Side-chain chemistry of a minibinder against bacterial thioredoxin

This site on bacterial thioredoxin poses a mixed chemical problem. A bulky tryptophan sits among loops whose backbone groups can form hydrogen bonds, with acidic and basic side chains nearby, so a binder has to meet both oily and polar surface. All structures and binding effects described here were inferred by computation, and none was measured.

Target sequence: MSSELIVHTSDAAFEKDVLNADIPVLLDFWAPWCGPCKMIAPILDDIAAEFEGRLKVVKLNIDDNEATPSRFGVRGIPTLMVFKNGEVVATKVGALAKGQLTAFVEASIA

Starting sequence of the 70-residue minibinder: GEEKIERELRRKKDKYMEHPEEYFVRYMKERIGFSEEDAKKMYEGMDEEEYRDFLKIRMRRLRRKLLALQ

A model of the two together, with the target as the first chain:
Amino acid sequence: MSSELIVHTSDAAFEKDVLNADIPVLLDFWAPWCGPCKMIAPILDDIAAEFEGRLKVVKLNIDDNEATPSRFGVRGIPTLMVFKNGEVVATKVGALAKGQLTAFVEASIA
Amino acid sequence: GEEKIERELRRKKDKYMEHPEEYFVRYMKERIGFSEEDAKKMYEGMDEEEYRDFLKIRMRRLRRKLLALQ
């Protein structure tokens, strides 16, 4: 598993890491105390490796970054959003199995 | 000093363990910006271990903040 492909963004780096990215972004809003968030973490590592070059996987810790969750109307965690050209094109709330997450990503970046 | 900080941390920890939903909901509303309804939904989905992890992180950060103020 290759967690070094995951970009850990912040409120300050969000525009650079997500909005100004040159390829689609899968953004994970998470927290270290959130059990379902921890369950999908290894799946996101797999997705990052499988989609390297076609998708940028980014994580934002809501405990440390209060502005961005509010800006995008996050109502629970984990929340997964796909960005293309700085715009949200898909949103999924809750943990997903790998096959479901892979299908979500494929549909969103097509 | 340190004795005052440890007494304050213990007092807050005991309070938050007595009223876990109230504290969690208030934190999510005031610090993160979730609605009360959404924060309550999140709490209902949490198990005891998740709440203890939440509280452990909150206490660690509070300790750092109090030490920085000395």
């Amino acid at each position: 598993m290759s967690s070094e492909l995951i970009v850990h963004t912040s409120d300050a780096a969000f525009e650079k890491d997500v909005l100004n990215a040159d390829i689609p972004v899968l953004l994970d809003f998470w927290a270290p105390w959130c059990g379902p968030c921890k369950m999908i973490a290894p799946i996101l590592d797999d997705i990052a490796a499988e989609f390297e070059g076609r998708l940028k996987v980014v994580k934002l810790n809501i405990d440390d970054n209060e502005a961005t969750p509010s800006r995008f109307g996050v109502r629970g965690i984990p929340t997964l959003m796909v960005f293309k050209n700085g715009e949200v094109v898909a949103t999924k709330v809750g943990a997903l199995a790998k096959g479901q997450l892979t299908a979500f990503v494929e549909a969103s970046i097509a | 000093g340190e004795e005052k900080i440890e007494r304050e941390l213990r007092r807050k920890k005991d309070k938050y363990m007595e009223h876990p939903e109230e504290y969690f909901v208030r934190y999510m509303k005031e610090r993160i910006g979730f609605s009360e309804e959404d924060a309550k939904k999140m709490y209902e989905g949490m198990d005891e271990e998740e709440y203890r992890d939440f509280l452990k992180i909150r206490m660690r950060r509070l300790r750092r903040k109090l030490l920085a103020l000395q």

At the start, binder residues Phe24, Met28, Met42, Asp53, Phe54 and Ile57 surrounded the target's Trp33. The binder's Phe34 lay across the target loop from Val74 to Gly76, while its Tyr27 and Arg61 reached the target's Asp63. Each variant was made from the best design so far, called the baseline, and compared with it.

Mutating the binder's Met46 to Trp left its predicted hold on the target looser than the baseline's. This loop methionine had only grazed the target's Trp33. The larger ring may have been hard to accommodate, but the variant could not be placed reliably on the target, so the cause remained uncertain. Met46 stayed.

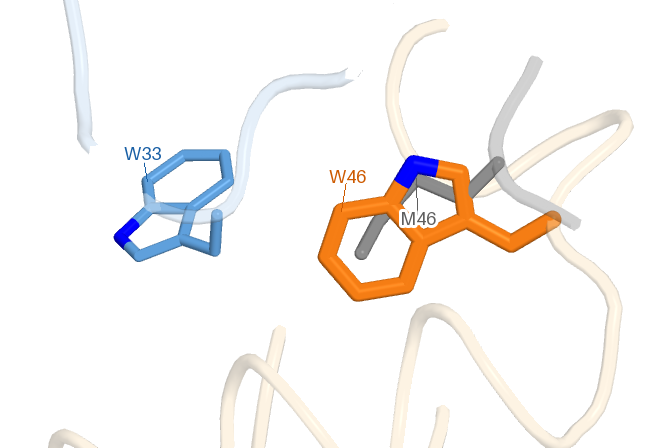
Met46 to Trp beside the target's Trp33, with the old side chain gray, the new one orange and target residues blue. Here and below, any dashes link polar atoms that lie close in one sampled model; the discussion ignores those that don't recur across predictions.

The computed effect of Met28 to Gln with Asp53 to Glu on binding was detrimental. Met28 in helix 2 and Asp53 in helix 4 had both rested against the target's Trp33, and the aspartate had formed a salt bridge with its Lys38. No dependable model of the new complex emerged, and the pair was dropped.

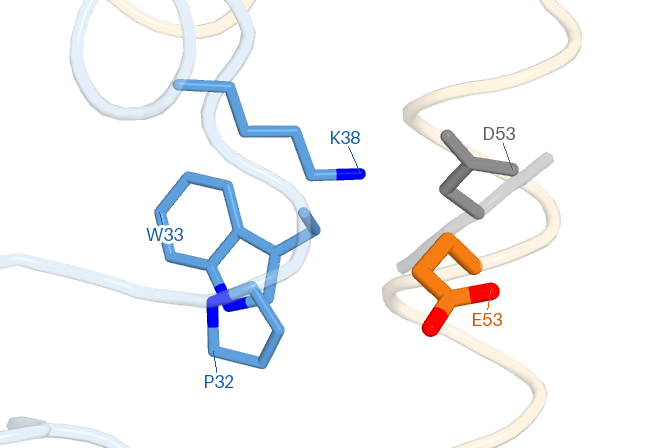
Asp53 to Glu, with the target's Pro32, Trp33 and Lys38.

The variant carrying Met28 to Ile and Arg31 to Tyr was predicted to form a less tight complex than the baseline. Both mutations fell in helix 2, where Met28 had touched the target's Trp33 and Arg31 had scarcely reached its Glu66. With the new arrangement uncertain, neither could be singled out, and neither was kept.

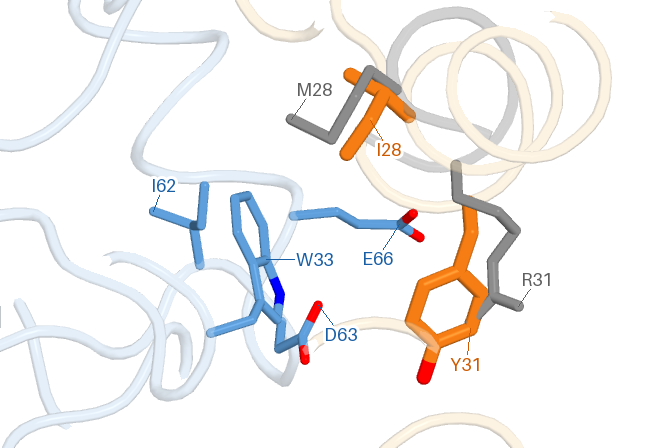
Met28 to Ile and Arg31 to Tyr near the target's Trp33, Ile62, Asp63 and Glu66.

Phe34 to Gly with Asp38 to Gln rendered the binder less potent in predicted binding. Glycine removed the ring that had covered the target's Val74, Arg75 and Gly76, and glutamine removed the helix 3 charge that had paired with that arginine. Either loss could have mattered, though no trustworthy bound structure was obtained. The baseline stood.

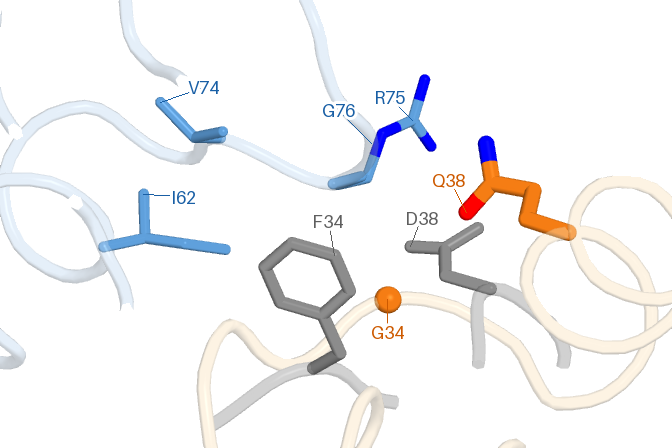
Phe34 to Gly and Asp38 to Gln beside the target's Val74, Arg75 and Gly76.

Next to the baseline, the variant with Met42 to Ile and Arg58 to Tyr was predicted to bind far worse. Met42 in helix 3 had lain against the target's Trp33, Gly76 and Ile77, whereas Arg58 in helix 4 had only brushed its Asp63. A branched isoleucine may have fitted poorly, but the new contacts were unresolved and the tyrosine could also have contributed. Both were discarded.

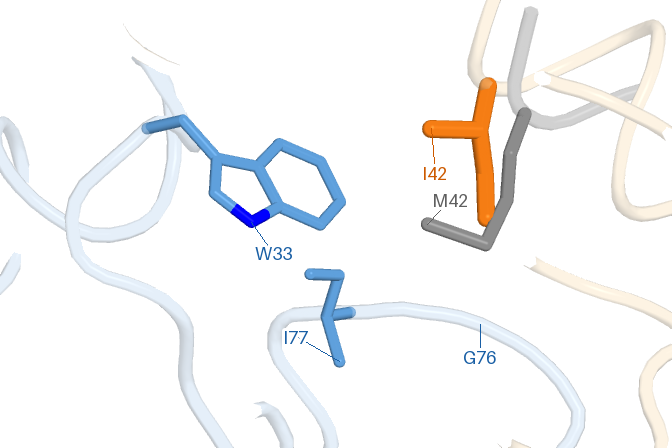
Met42 to Ile among the target's Trp33, Gly76 and Ile77.

Met42 to Gln left the binder's modelled hold far tighter than the baseline's. Glutamine kept the contact with the target's Trp33 and traded packing on its Gly76 and Ile77 for a hydrogen bond to the Ile77 backbone. Glutamine has roughly methionine's reach but ends in an amide, which probably gave that backbone a needed partner. The gain came although binder Arg61 lost its salt bridge to target Asp63. This variant became the baseline.

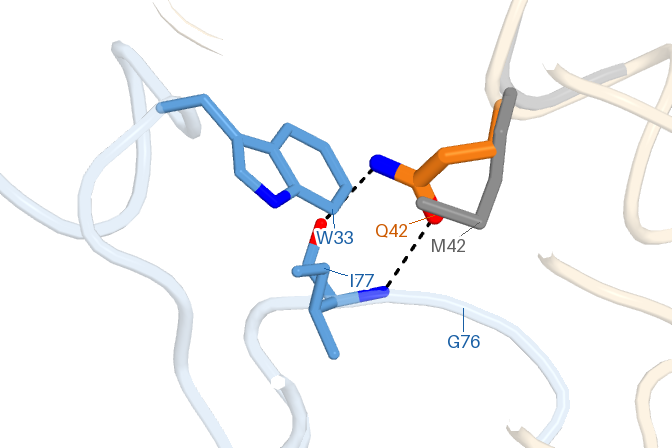
Met42 to Gln among the target's Trp33, Gly76 and Ile77.

The joint effect of Asp38 to Trp, Asp53 to Thr and Arg58 to Phe on predicted binding was strongly detrimental. Trp38 touched the target's Val93 as well as Arg75, but Thr53 gave up the target's Trp33 and Lys38, and Phe58 found no lasting partner. Binder Tyr27 also lost its hydrogen bond to target Asp63. New contacts elsewhere, including a salt bridge from binder Arg61 to target Glu66, apparently did not compensate, and the set was rejected.

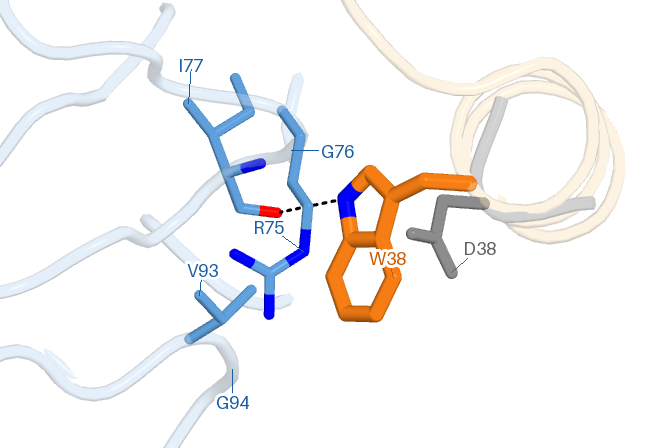
Asp38 to Trp near the target's Arg75 and Val93, with the old binder laid onto the new pose.

With Met28 to Ile alone, the computed complex was less tight than the baseline's. Isoleucine still met the target's Trp33, but the binder's Met46 no longer packed against that ring. A flexible, unbranched methionine may have let its neighbours settle more closely around the tryptophan. Met28 was retained.

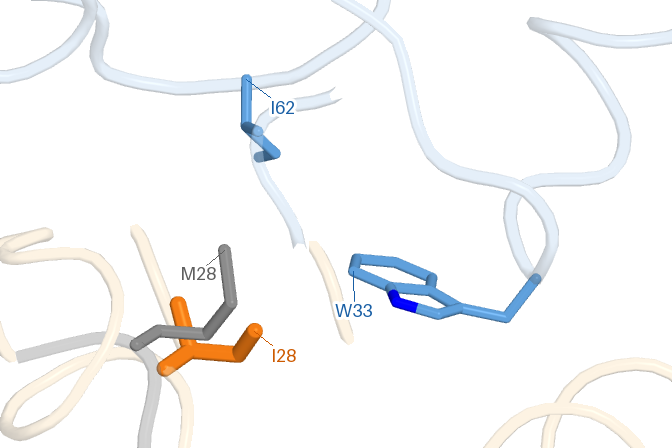
Met28 to Ile, with the target's Trp33 and Ile62.

Arg31 to His with Phe34 to Asp made the binder far less potent in modelled binding. In this baseline Arg31 had a salt bridge to the target's Glu66, which histidine replaced with hydrogen bonds to that glutamate and the target's Ile62 backbone. Asp34 touched only Arg75 of the target loop, and binder Met46 lost target Trp33. Replacing aromatic cover with a small charged group was plausibly costly, though its share was not isolated. Neither mutation was carried forward.

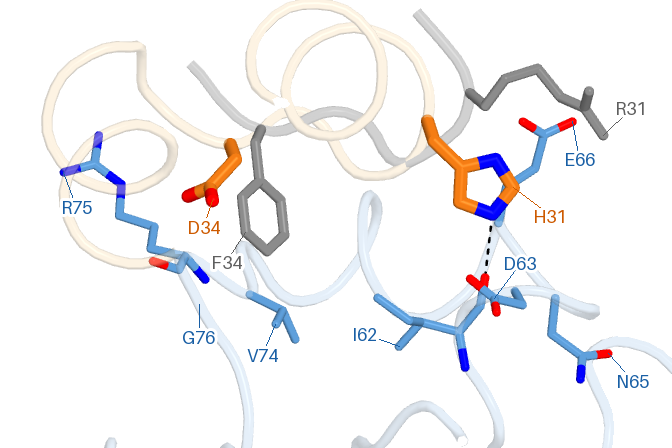
Phe34 to Asp and Arg31 to His, with the target's Ile62, Glu66, Val74, Arg75 and Gly76.

Compared with the baseline, the variant combining Met28 to Glu, Ile32 to Phe and Gln42 to Lys was expected to bind far worse. It put charges at two positions bordering the target's Trp33, removed the amide bonded to its Ile77, and enlarged a helix 2 residue that had leaned on its Ile62. Any of these could have hurt, and no credible binding geometry was found. The variant was set aside.

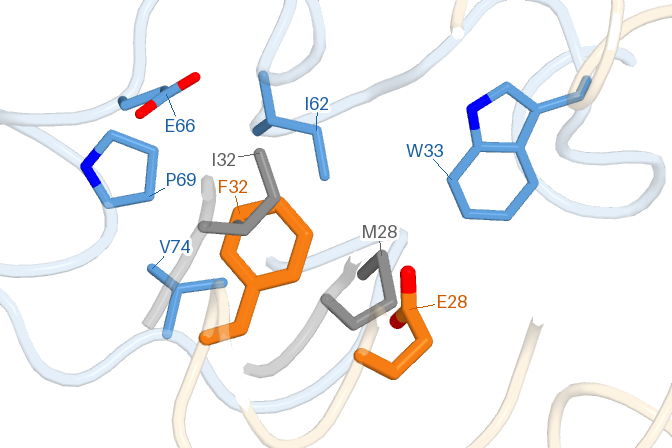
Ile32 to Phe and Met28 to Glu near the target's Trp33, Ile62 and Pro69.

Arg61 to Ala left the predicted hold about as it was. This helix 4 arginine had packed against the target's Asp63, hydrogen-bonded to its backbone and formed a salt bridge with the neighbouring Asp64. Alanine kept none of this. Exposed polar contacts compete with water, which may explain why these seemed worth so little. The baseline kept Arg61.

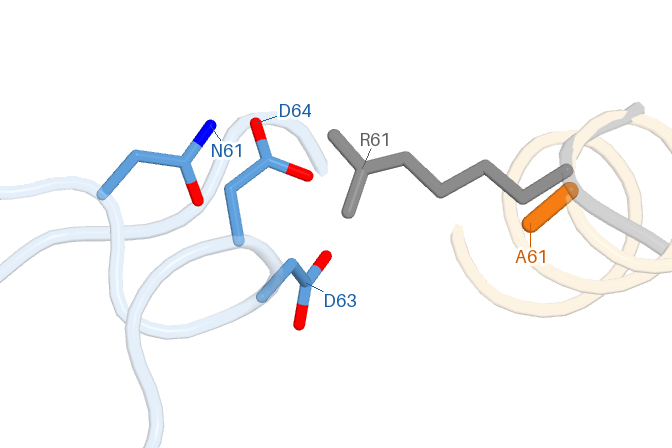
Arg61 to Ala beside the target's Asn61, Asp63 and Asp64.

The effect of Arg31 to Ala with Asp53 to Glu on computed binding was favorable. The salt bridges from these positions to the target's Glu66 and Lys38 both disappeared, while Glu53 stayed against the target's Trp33. Binder Tyr27 moved its hydrogen bond from target Asp63 to Glu66, and binder Ile32 and Ile57 gained packing on Glu66 and Asp63, respectively. The small alanine may have allowed a closer fit, but the credit belonged to the pair. Both entered the baseline.

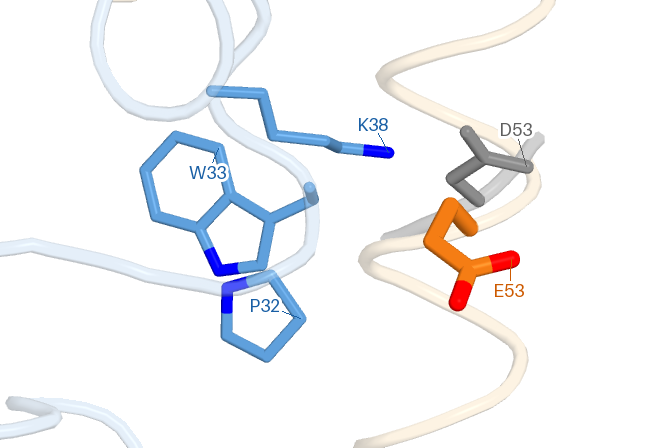
Asp53 to Glu near the target's Pro32, Trp33 and Lys38.

The complex formed by the variant with Phe24 to Glu, Phe34 to Leu and Gln42 to Trp was predicted to be far less tight than the baseline's. The mutations took an aromatic ring in helix 2 away from the target's Trp33, shrank the cover over its Val74 to Gly76, and replaced the amide at its Ile77 with a bulky ring. The binder could not be positioned with confidence, and all three were abandoned.

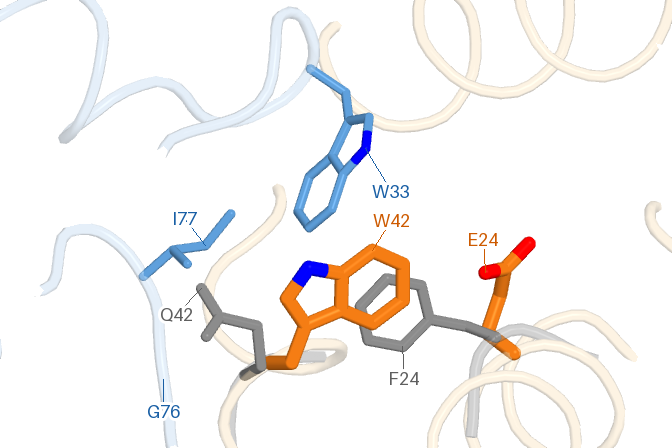
Gln42 to Trp and Phe24 to Glu by the target's Trp33, Gly76 and Ile77, with the variant laid onto the earlier design's pose.

Tyr27 to Arg, Glu50 to Arg and Arg58 to Gln together rendered the binder more potent in predicted binding. In helix 2, Arg27 turned a hydrogen bond with the target's Glu66 into a salt bridge. In helix 4, Arg50 exchanged a hydrogen bond to the target's Gly35 backbone for packing on its Trp33, though close to the like charge of its Lys38. Binder positions 58 and 61 lost their polar bonds to target Asp63 and Asp64. The new contacts may have outweighed these costs, and all three mutations joined the baseline.

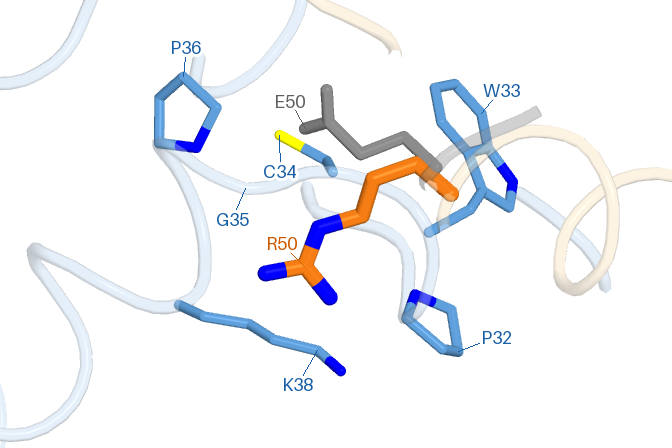
Glu50 to Arg, with the target's Trp33, Gly35 and Lys38.

Next to the baseline, the variant with Phe34 to Trp and Lys56 to Ala was modelled to bind about equally well. Trp34 still covered the target's Arg75 and Gly76, and hydrogen-bonded to its Val74 backbone instead of packing there. Position 56 in helix 4 had no consistent target contact before or after. Another aromatic thus seemed acceptable at position 34, but the baseline was unchanged.

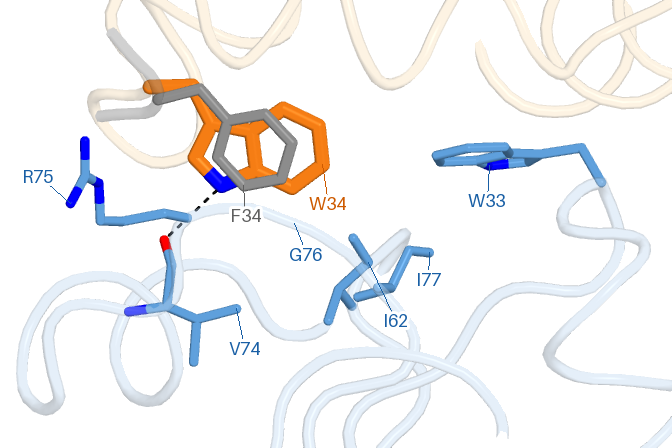
Phe34 to Trp beside the target's Val74, Arg75 and Gly76.

Ala31 to Met, Ile32 to Leu and Asp38 to Phe left the computed hold far looser than the baseline's. Each kept its target partners: Glu66 for position 31, Ile62 and Pro69 for 32, and Arg75 for 38. Elsewhere, binder Arg27 lost its salt bridge to Glu66 and binder Phe34 lost target Val74, although binder Arg61 regained its bond to the target's Asp63 backbone. The reshaped side chains may have displaced their neighbours. None was adopted.

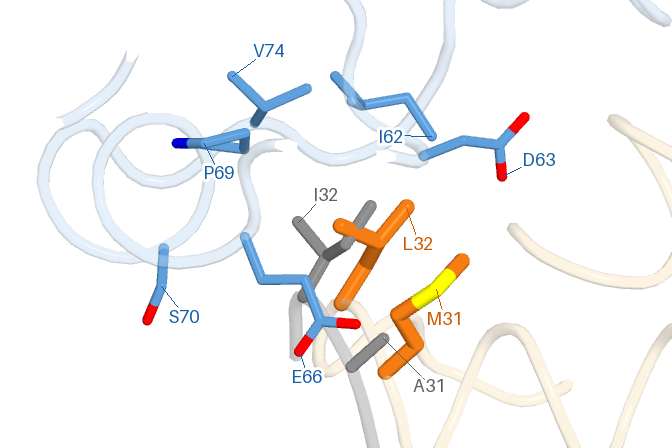
Ile32 to Leu and Ala31 to Met near the target's Ile62, Glu66 and Pro69.

The predicted effect of Arg27 to Glu on binding was strongly detrimental. The salt bridge to the target's Glu66 vanished, and the new glutamate made no sustained target contact. Binder Arg61 recovered its hydrogen bond to the target's Asp63 backbone, evidently to little avail. Tyrosine and arginine could both donate hydrogen bonds to this acidic patch, whereas glutamate was probably repelled. Arg27 stayed.

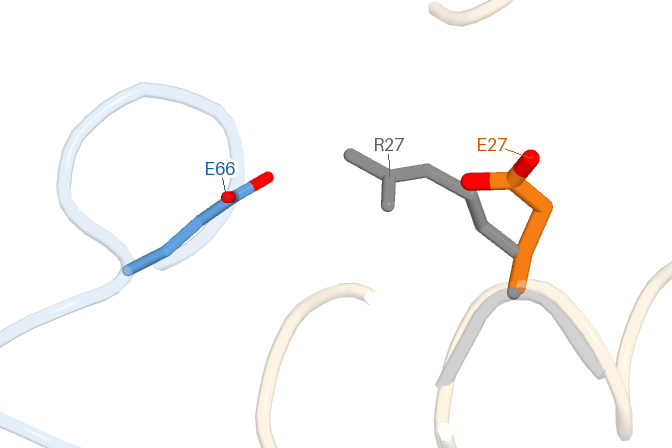
Arg27 to Glu, with the target's Glu66.

The best design overall carried Tyr27 to Arg, Arg31 to Ala, Met42 to Gln, Glu50 to Arg, Asp53 to Glu and Arg58 to Gln. It was predicted to bind far better than the start, with a confidently modelled interface.

Final sequence: GEEKIERELRRKKDKYMEHPEEYFVRRMKEAIGFSEEDAKKQYEGMDEERYREFLKIQMRRLRRKLLALQ

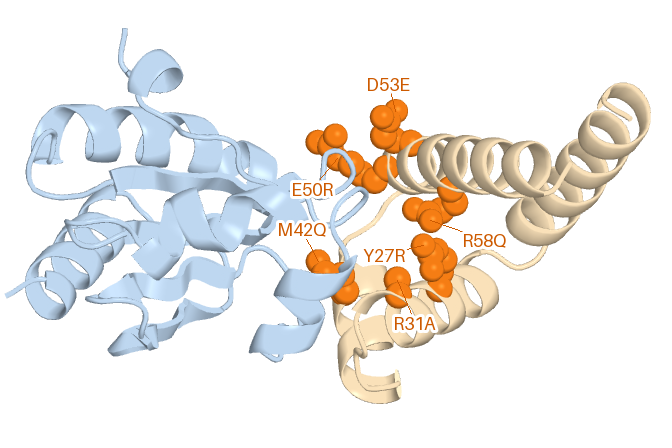
The whole final complex, with the target pale blue, the binder pale orange and side chains that differ from the start as orange spheres.

The predictions favored a binder that surrounded the target's Trp33 with aromatic and long, flexible side chains, here Phe24, Met28, Met46, Arg50, Glu53 and Phe54. The clearest gain came from glutamine at binder position 42, which touched that tryptophan while hydrogen-bonding to the target's Ile77 backbone. They also favored arginine at 27, facing the target's Glu66. Combined mutations gave less direct support for an aromatic at 34 over the target's Val74 to Gly76, and for alanine at 31 beside isoleucine at 32.

The predictions weighed against an acid at binder position 27, isoleucine at 28 and tryptophan at 46. Variants with isoleucine, lysine or tryptophan at 42, a non-aromatic residue at 34 or an aromatic at 38 also fared poorly, always alongside other mutations. Salt bridges to the target's Lys38, Asp63 and Asp64 appeared dispensable, so the modelled interface rested mainly on packing around the tryptophan, cover for the nearby loop, and polar partners for the Ile77 backbone and Glu66.